Point edits in a minibinder against a Pseudomonas Sel1 repeat protein

The target was a Sel1 repeat family protein from an unclassified Pseudomonas, possibly a single domain of it.

Target sequence: MRSAHRLWLLAITLFSALHANADQDPLKLSASLAARLQANAAWQAQAKKCPAESMPARATLQPLRADPCQGPGRMESCLAHCETGDANACYWLANGLQPAGGADEGYEPLYQRACSLGLVSGCTNRAAGMLAADADSPEARQCAVQTFAGACDLDDPWACTMYGFHLSRGIGVKADLELALKVLQKSCRFGPQDPACSGAEKLREEILQAQRAAES

Starting binder sequence: MDSLEKLFYKLYNAFQKVLEEFEILVDKDPKNPKELLKKLRKKAKKIYKKILKKFPNKQGPSGHFYLELFFVYMEVEDELYDIVEKRFKKKK

In silico complex, binder last:
């Protein structure tokens, strides 16, 4: 059958007109990916566990690298790489899907998977998401703070800033301003342009001002 | 003021309005404080979901605004929880 040749001629005319427009809708693509992730029962079940209980060993840590998921077709490729154990692909796919406004938070299992694969920033982001989803739960507060503490020990600057905030407010942990000041010093590993660093510097200033006011 | 900074203050002020509404309604000694808490927490969560959409790149310039608004969200949630647990438990 040389029907492939004939089908090519007919398909080219119809295909070119339709596909040129469909590939330009990132919101439509992101919603499709979010639905596929929501249907992944194994990853959904893993995401319900506290990340603190499955923090990666220091020897298995993977660095955060450049975002490979931007551009047409790149999110589908990142899902495939995430499925085969690329923690960076999991992390950046989750980050790209977050603006799509998935009310079901279908991207959260990707942060959890990135965490389990050795990318500590995935642990931090998953814990922040758990806390935000159930902010009044003592269990969610405790889990998030334990995760921030563990990720801070693994040198994630965002986790150190999150941990220091919770220590300064006593949210999910007994307030401890001296420990907060110490862990917030670790948040500037990547310099003052990192939001984790500038946020930590602002928190440290607030704590020190409060301590001076209490002494006068 | 740039468009991101204007959006930041709009969302920051929206959180402050949740706390203000709560204080007003709490002062009226509501019959069902758990229902009041649930209503206001739903408002706060809606504001947080807008933060996720509008400040998505935590590694880029929007990360500063995300971080500050996340802290405000946690403080608001903690305040709402503490007031209801402390003030209305004693009435029961």
């Amino acid at each position: 059958m040389r029907s492939a040749h004939r089908l090519w001629l007919l398909a080219i005319t119809l295909f070119s007109a339709l596909h040129a427009n469909a590939d330009q809708d990132p919101l439509k693509l992101s919603a499709s990916l979010a639905a596929r992730l929501q249907a992944n029962a194994a990853w959904q079940a893993q995401a319900k566990k506290c990340p603190a209980e499955s923090m990666p060993a220091r020897a298995t840590l993977q660095p955060l690298r450049a975002d490979p998921c931007q551009g047409p077709g790149r999110m589908e490729s990142c899902l495939a790489h995430c499925e085969t154990g690329d923690a960076n692909a999991c992390y950046w796919l989750a980050n790209g899907l977050q603006p799509a406004g998935g009310a079901d938070e279908g991207y959260e299992p990707l942060y959890q998977r990135a965490c389990s694969l050795g990318l500590v920033s995935g642990c931090t982001n998953r814990a922040a998401g758990m806390l935000a989803a159930d902010a009044d739960s003592p269990e969610a507060r405790q889990c998030a703070v334990q995760t921030f503490a563990g990720a801070c020990d693994l040198d994630d600057p965002w986790a150190c800033t999150m941990y220091g905030f919770h220590l300064s407010r006593g949210i999910g942990v007994k307030a401890d301003l001296e420990l907060a000041l110490k862990v917030l010093q670790k948040s500037c590993r990547f310099g003052p342009q990192d939001p984790a660093c500038s946020g930590a510097e602002k928190l440290r200033e607030e704590i020190l001002q409060a301590q001076r006011a209490a002494e006068s | 003021m740039d468009s991101l900074e204007k959006l930041f203050y709009k969302l920051y002020n929206a959180f402050q309005k949740v706390l203000e509404e709560f204080e007003i309604l709490v002062d009226k000694d509501p019959k069902n404080p758990k229902e009041l808490l649930k209503k206001l927490r739903k408002k706060a969560k809606k504001i947080y979901k807008k933060i996720l959409k509008k400040f998505p790149n935590k590694q880029g310039p929007s990360g500063h605004f995300y971080l500050e608004l996340f802290f405000v969200y946690m403080e608001v949630e903690d305040e709402l929880y503490d007031i209801v647990e402390k003030r209305f438990k004693k009435k029961k």

All structures and binding outcomes were computed, and none was measured.

Under M74F, predicted affinity for the target fell sharply. In the baseline, initially the starting design, M74 on the binder's third helix packed against target L131 and F165. The mutant had no reliable pose, suggesting that a rigid ring could not fit where flexible methionine did.

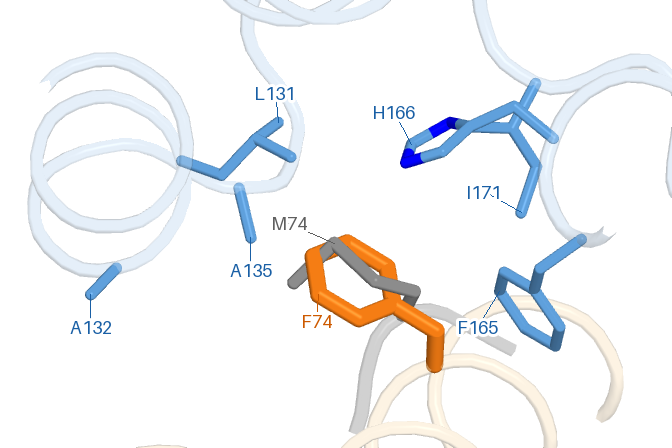
M74F near target L131, F165 and I171, with the old side chain gray, the new one orange and target residues blue. The close-ups each come from a single predicted structure, whose polar contacts are dashed; the text goes by what most predictions agree on, which may be fewer bonds.

The K45H mutant was predicted to bind on par with the baseline and was not kept. K45, on the second helix, had rested against target A133 and hydrogen-bonded to its backbone. Histidine bonded to the backbone of target A132 instead, apparently an even exchange.

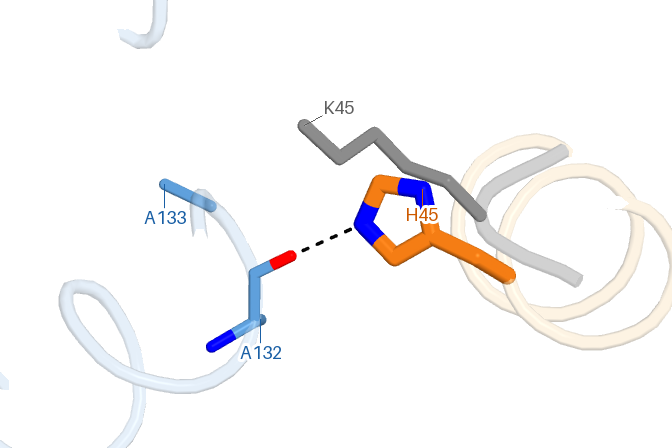
K45H beside target A132 and A133.

E77R made the binder's predicted binding much worse. E77, on the third helix, had lain against target A135, and with arginine no dependable complex was modelled. The longer side chain or reversed charge may have been responsible, but that one contact did not explain the loss.

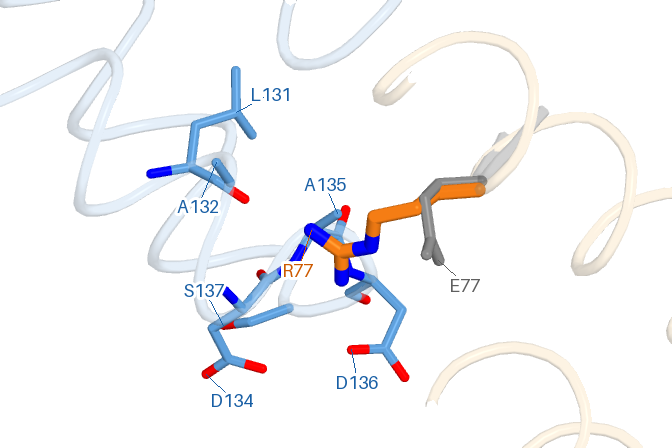
E77R laid onto the earlier pose, near target D134, A135 and D136.

Following H64F, the binder was expected to bind about as strongly as before, and the baseline stood. H64, on the third helix, had contacted target P195 and hydrogen-bonded to target S198. Phenylalanine packed against both, so nonpolar contact, with small adjustments elsewhere, seemed to make up for the hydrogen bond.

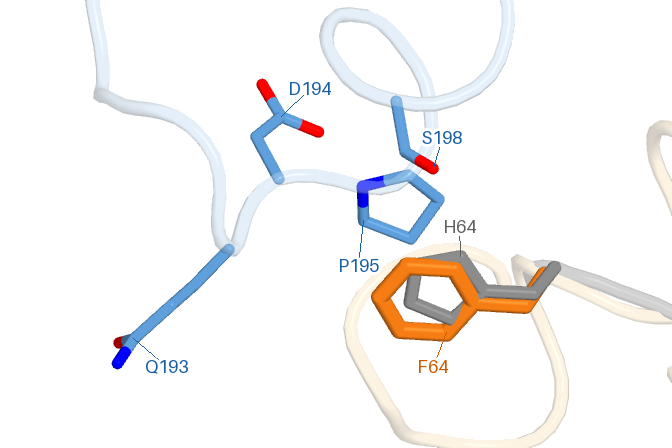
H64F beside target P195 and S198.

With L67F in the binder, predicted binding worsened. L67, on the third helix, had sat against target W158, T161 and M162. Phenylalanine retained the first two and exchanged M162 for G199 as the binder shifted. The broad, stiff ring may have fitted this hydrophobic site poorly.

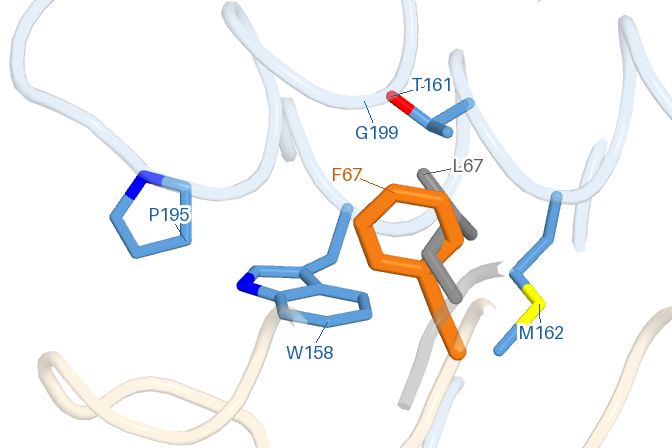
L67F among target W158, T161, M162 and G199.

Under D78T, predicted affinity held roughly steady, and the edit was not adopted. D78, on the third helix, had formed a salt bridge with target R141 and touched target I171. Threonine preserved only the I171 contact, implying that the salt bridge contributed little net benefit.

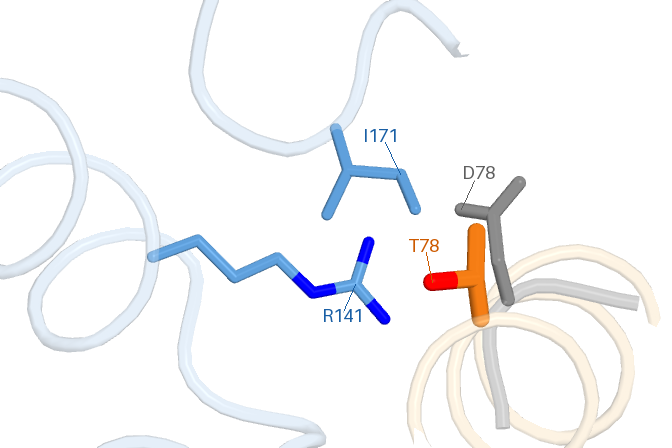
D78T beside target R141 and I171.

The K45F mutant had weaker computed binding than the baseline. Phenylalanine lay against target A132 in place of A133 but, unlike lysine or histidine, could not donate a side-chain hydrogen bond to the target backbone. That may have caused the accompanying shift, in which binder R41, M74 and E77 lost packing on target D136, L131 and A135, respectively.

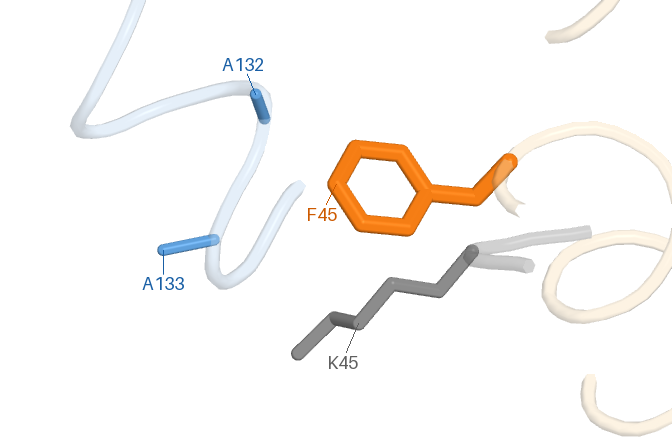
K45F beside target A132 and A133.

R41L made the binder bind far less well in the prediction. R41, on the second helix, had packed against target D136 and formed a salt bridge with it. The shorter, uncharged leucine scarcely reached that residue, and the binder moved. This charge pair probably helped hold it in place.

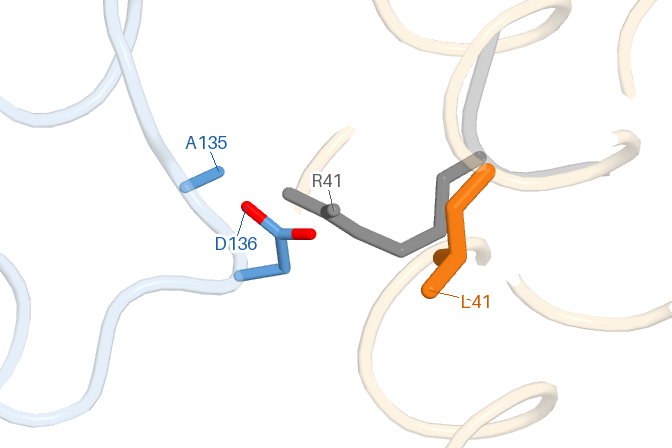
R41L beside target A135 and D136.

Following F71H, the binder was predicted to bind much more weakly. F71, on the third helix, had been set among target T161, M162, F165 and L203. The mutant yielded no trustworthy pose, most likely because a smaller, polar ring was ill suited to this largely hydrophobic pocket.

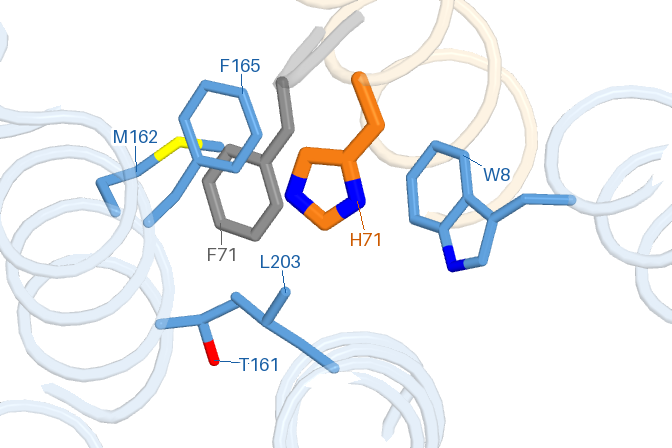
F71H with target T161, M162, F165 and L203.

With L52V in the binder, predicted binding improved. L52, on the second helix, had only grazed target Q98, P99 and Y107. Valine packed against Q98, while binder F71 lost contact with target T161. The shorter side chain may have let the helix settle more closely. This mutant became the baseline.

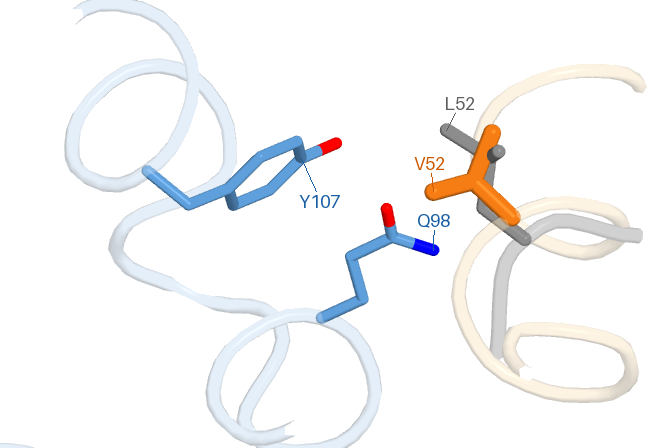
L52V beside target Q98 and Y107.

Under A14V, computed affinity dropped far below that of the new baseline. Neither residue at this first-helix position made a consistent target contact, yet the pose shifted and binder Q59 gained a hydrogen bond to target Y91. The contacts did not explain the decline; the bulkier valine may have disturbed packing between the binder's own helices.

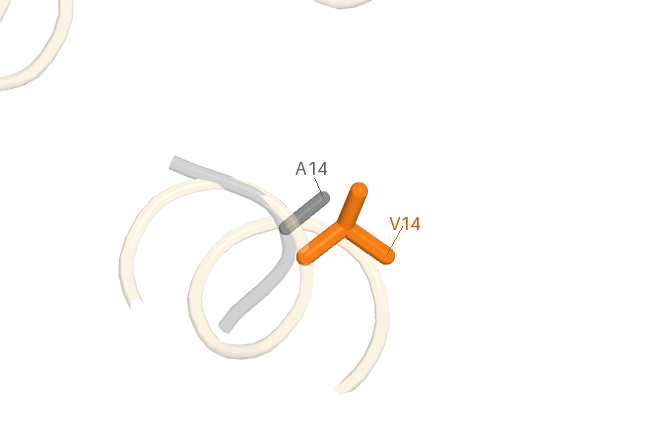
A14V with the old binder laid onto the new pose and no target residue close enough to draw.

The Y12E mutant was predicted to bind much more weakly than the baseline. This first-helix position also lacked stable target contact before and after the edit, but the binder docked differently. Replacing an aromatic ring with a charge may have affected the binder's own structure, though the contacts gave no direct explanation.

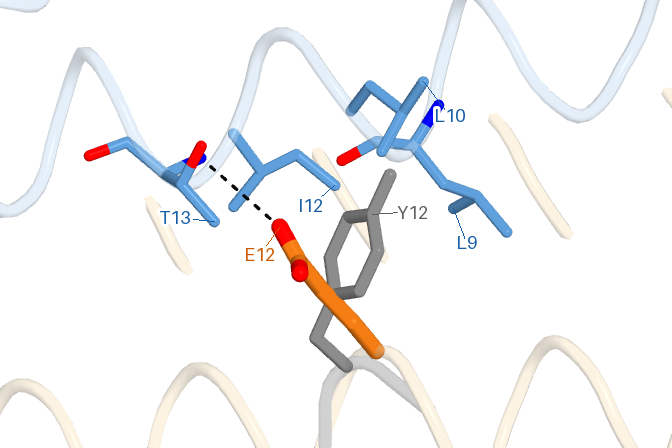
Y12E with the old binder laid onto the new pose, near target L9, L10, I12 and T13.

L67M made the binder bind better in the prediction. Methionine kept leucine's contacts with target W158 and T161 and traded M162 for G199. Phenylalanine had reached the same partners, so the advantage probably lay in how a slender, flexible chain fitted among them. The pose shifted, moving binder K45 from target A133 to A135 and D136. The edit was carried forward, making L52V+L67M the baseline.

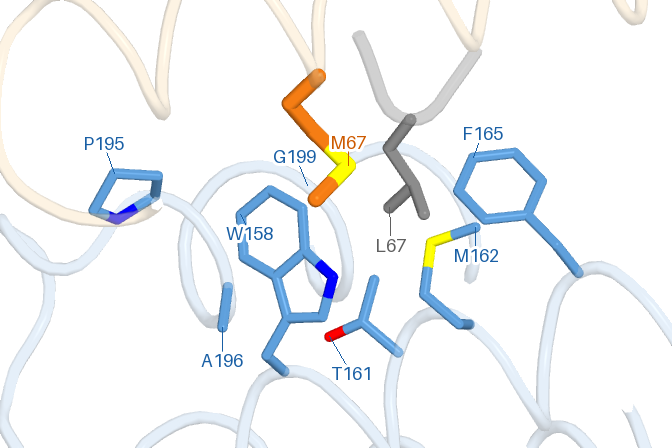
L67M among target W158, T161, M162 and G199.

Following E75V, the binder was expected to bind far more weakly. E75, on the third helix, had paired with target R169 in the starting design, but in this baseline it lay near the like-charged target E206. Valine removed that apparent repulsion and packed on target F165, yet the binder took a different pose. These contacts did not account for the loss, although valine's low helix propensity may have contributed.

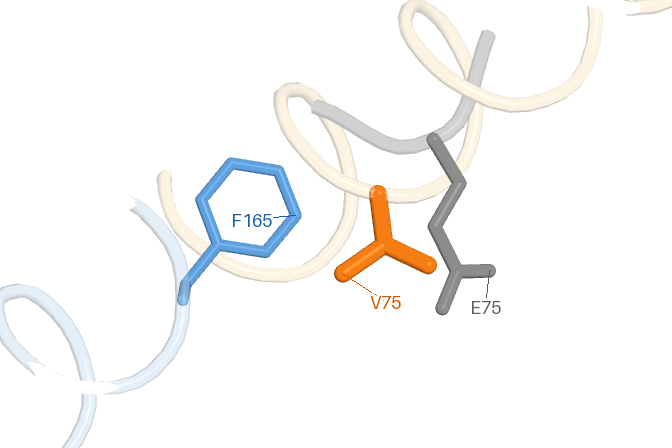
E75V beside target F165, with the old binder laid onto the new pose.

With Y12E in the binder, now on the L52V+L67M baseline, predicted binding again worsened greatly. Y12 had no lasting target contact, whereas glutamate touched target L10 and hydrogen-bonded to its backbone. These contacts belonged to a different pose and evidently did not compensate for leaving the earlier one.

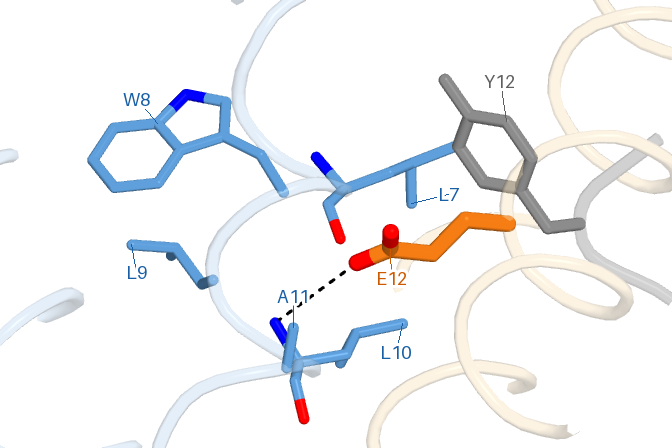
Y12E near target W8, L9 and L10.

Under E77Y, predicted affinity went down. E77 no longer made a consistent target contact in this baseline. Tyrosine packed on target A135 and hydrogen-bonded to the backbones of target A135 and D136, and also to D136 and R141, but in a different pose. As with arginine, a larger side chain here may have been incompatible with the preferred arrangement.

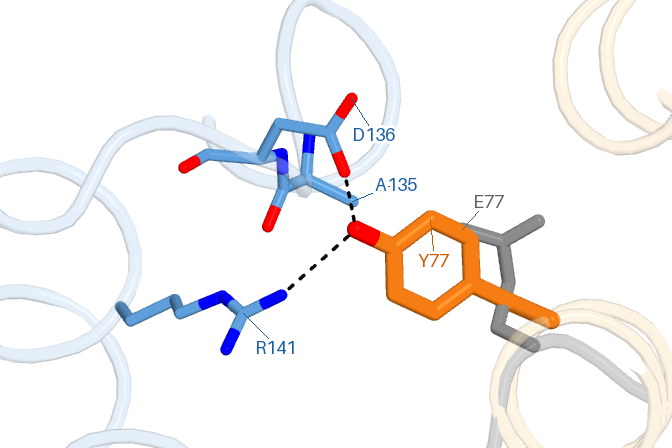
E77Y near target A135, D136 and R141, with the old binder laid onto the new pose.

The best design overall was L52V+L67M, which had a confidently modelled interface and was predicted to bind far better than the starting design.

Final binder sequence: MDSLEKLFYKLYNAFQKVLEEFEILVDKDPKNPKELLKKLRKKAKKIYKKIVKKFPNKQGPSGHFYMELFFVYMEVEDELYDIVEKRFKKKK

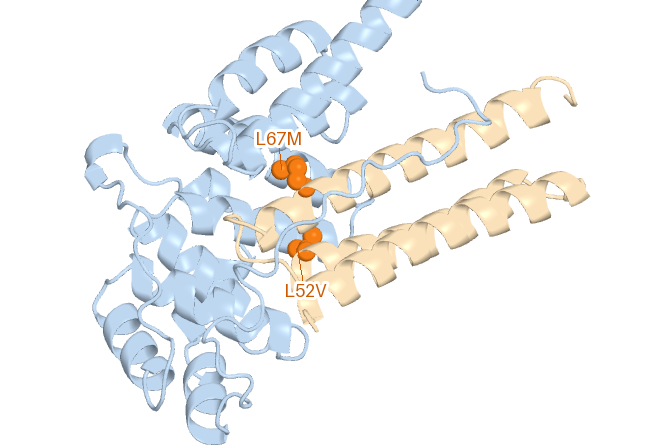
The whole final complex, with the target pale blue, the binder pale orange and the side chains of L52V and L67M as orange spheres.

For this target, the predictions favored a hydrophobic face on the binder's third helix, formed by Y66, M67, F70, F71 and M74 and laid across target W158, T161, M162, F165, I171, G199 and L203. Flexible methionine was preferred to phenylalanine at binder positions 67 and 74, while position 71 favored phenylalanine over polar histidine. On the second helix, they favored a compact valine at 52 near target Q98, A128 and A132, arginine at 41 to pair with target D136, and a polar side chain such as lysine or histidine at 45. The final model also showed binder P56 and K58 hydrogen-bonding around target N95 and N125, and binder E68 pairing with target K202, although these were never varied.

Binder positions 64 and 78 each tolerated the loss of a polar interaction in the starting design. The predictions argued against phenylalanine at binder position 45, leucine at 41, valine at 75 and large side chains at 77. They also favored retaining binder Y12 and A14, where edits were costly even though neither residue steadily touched the target.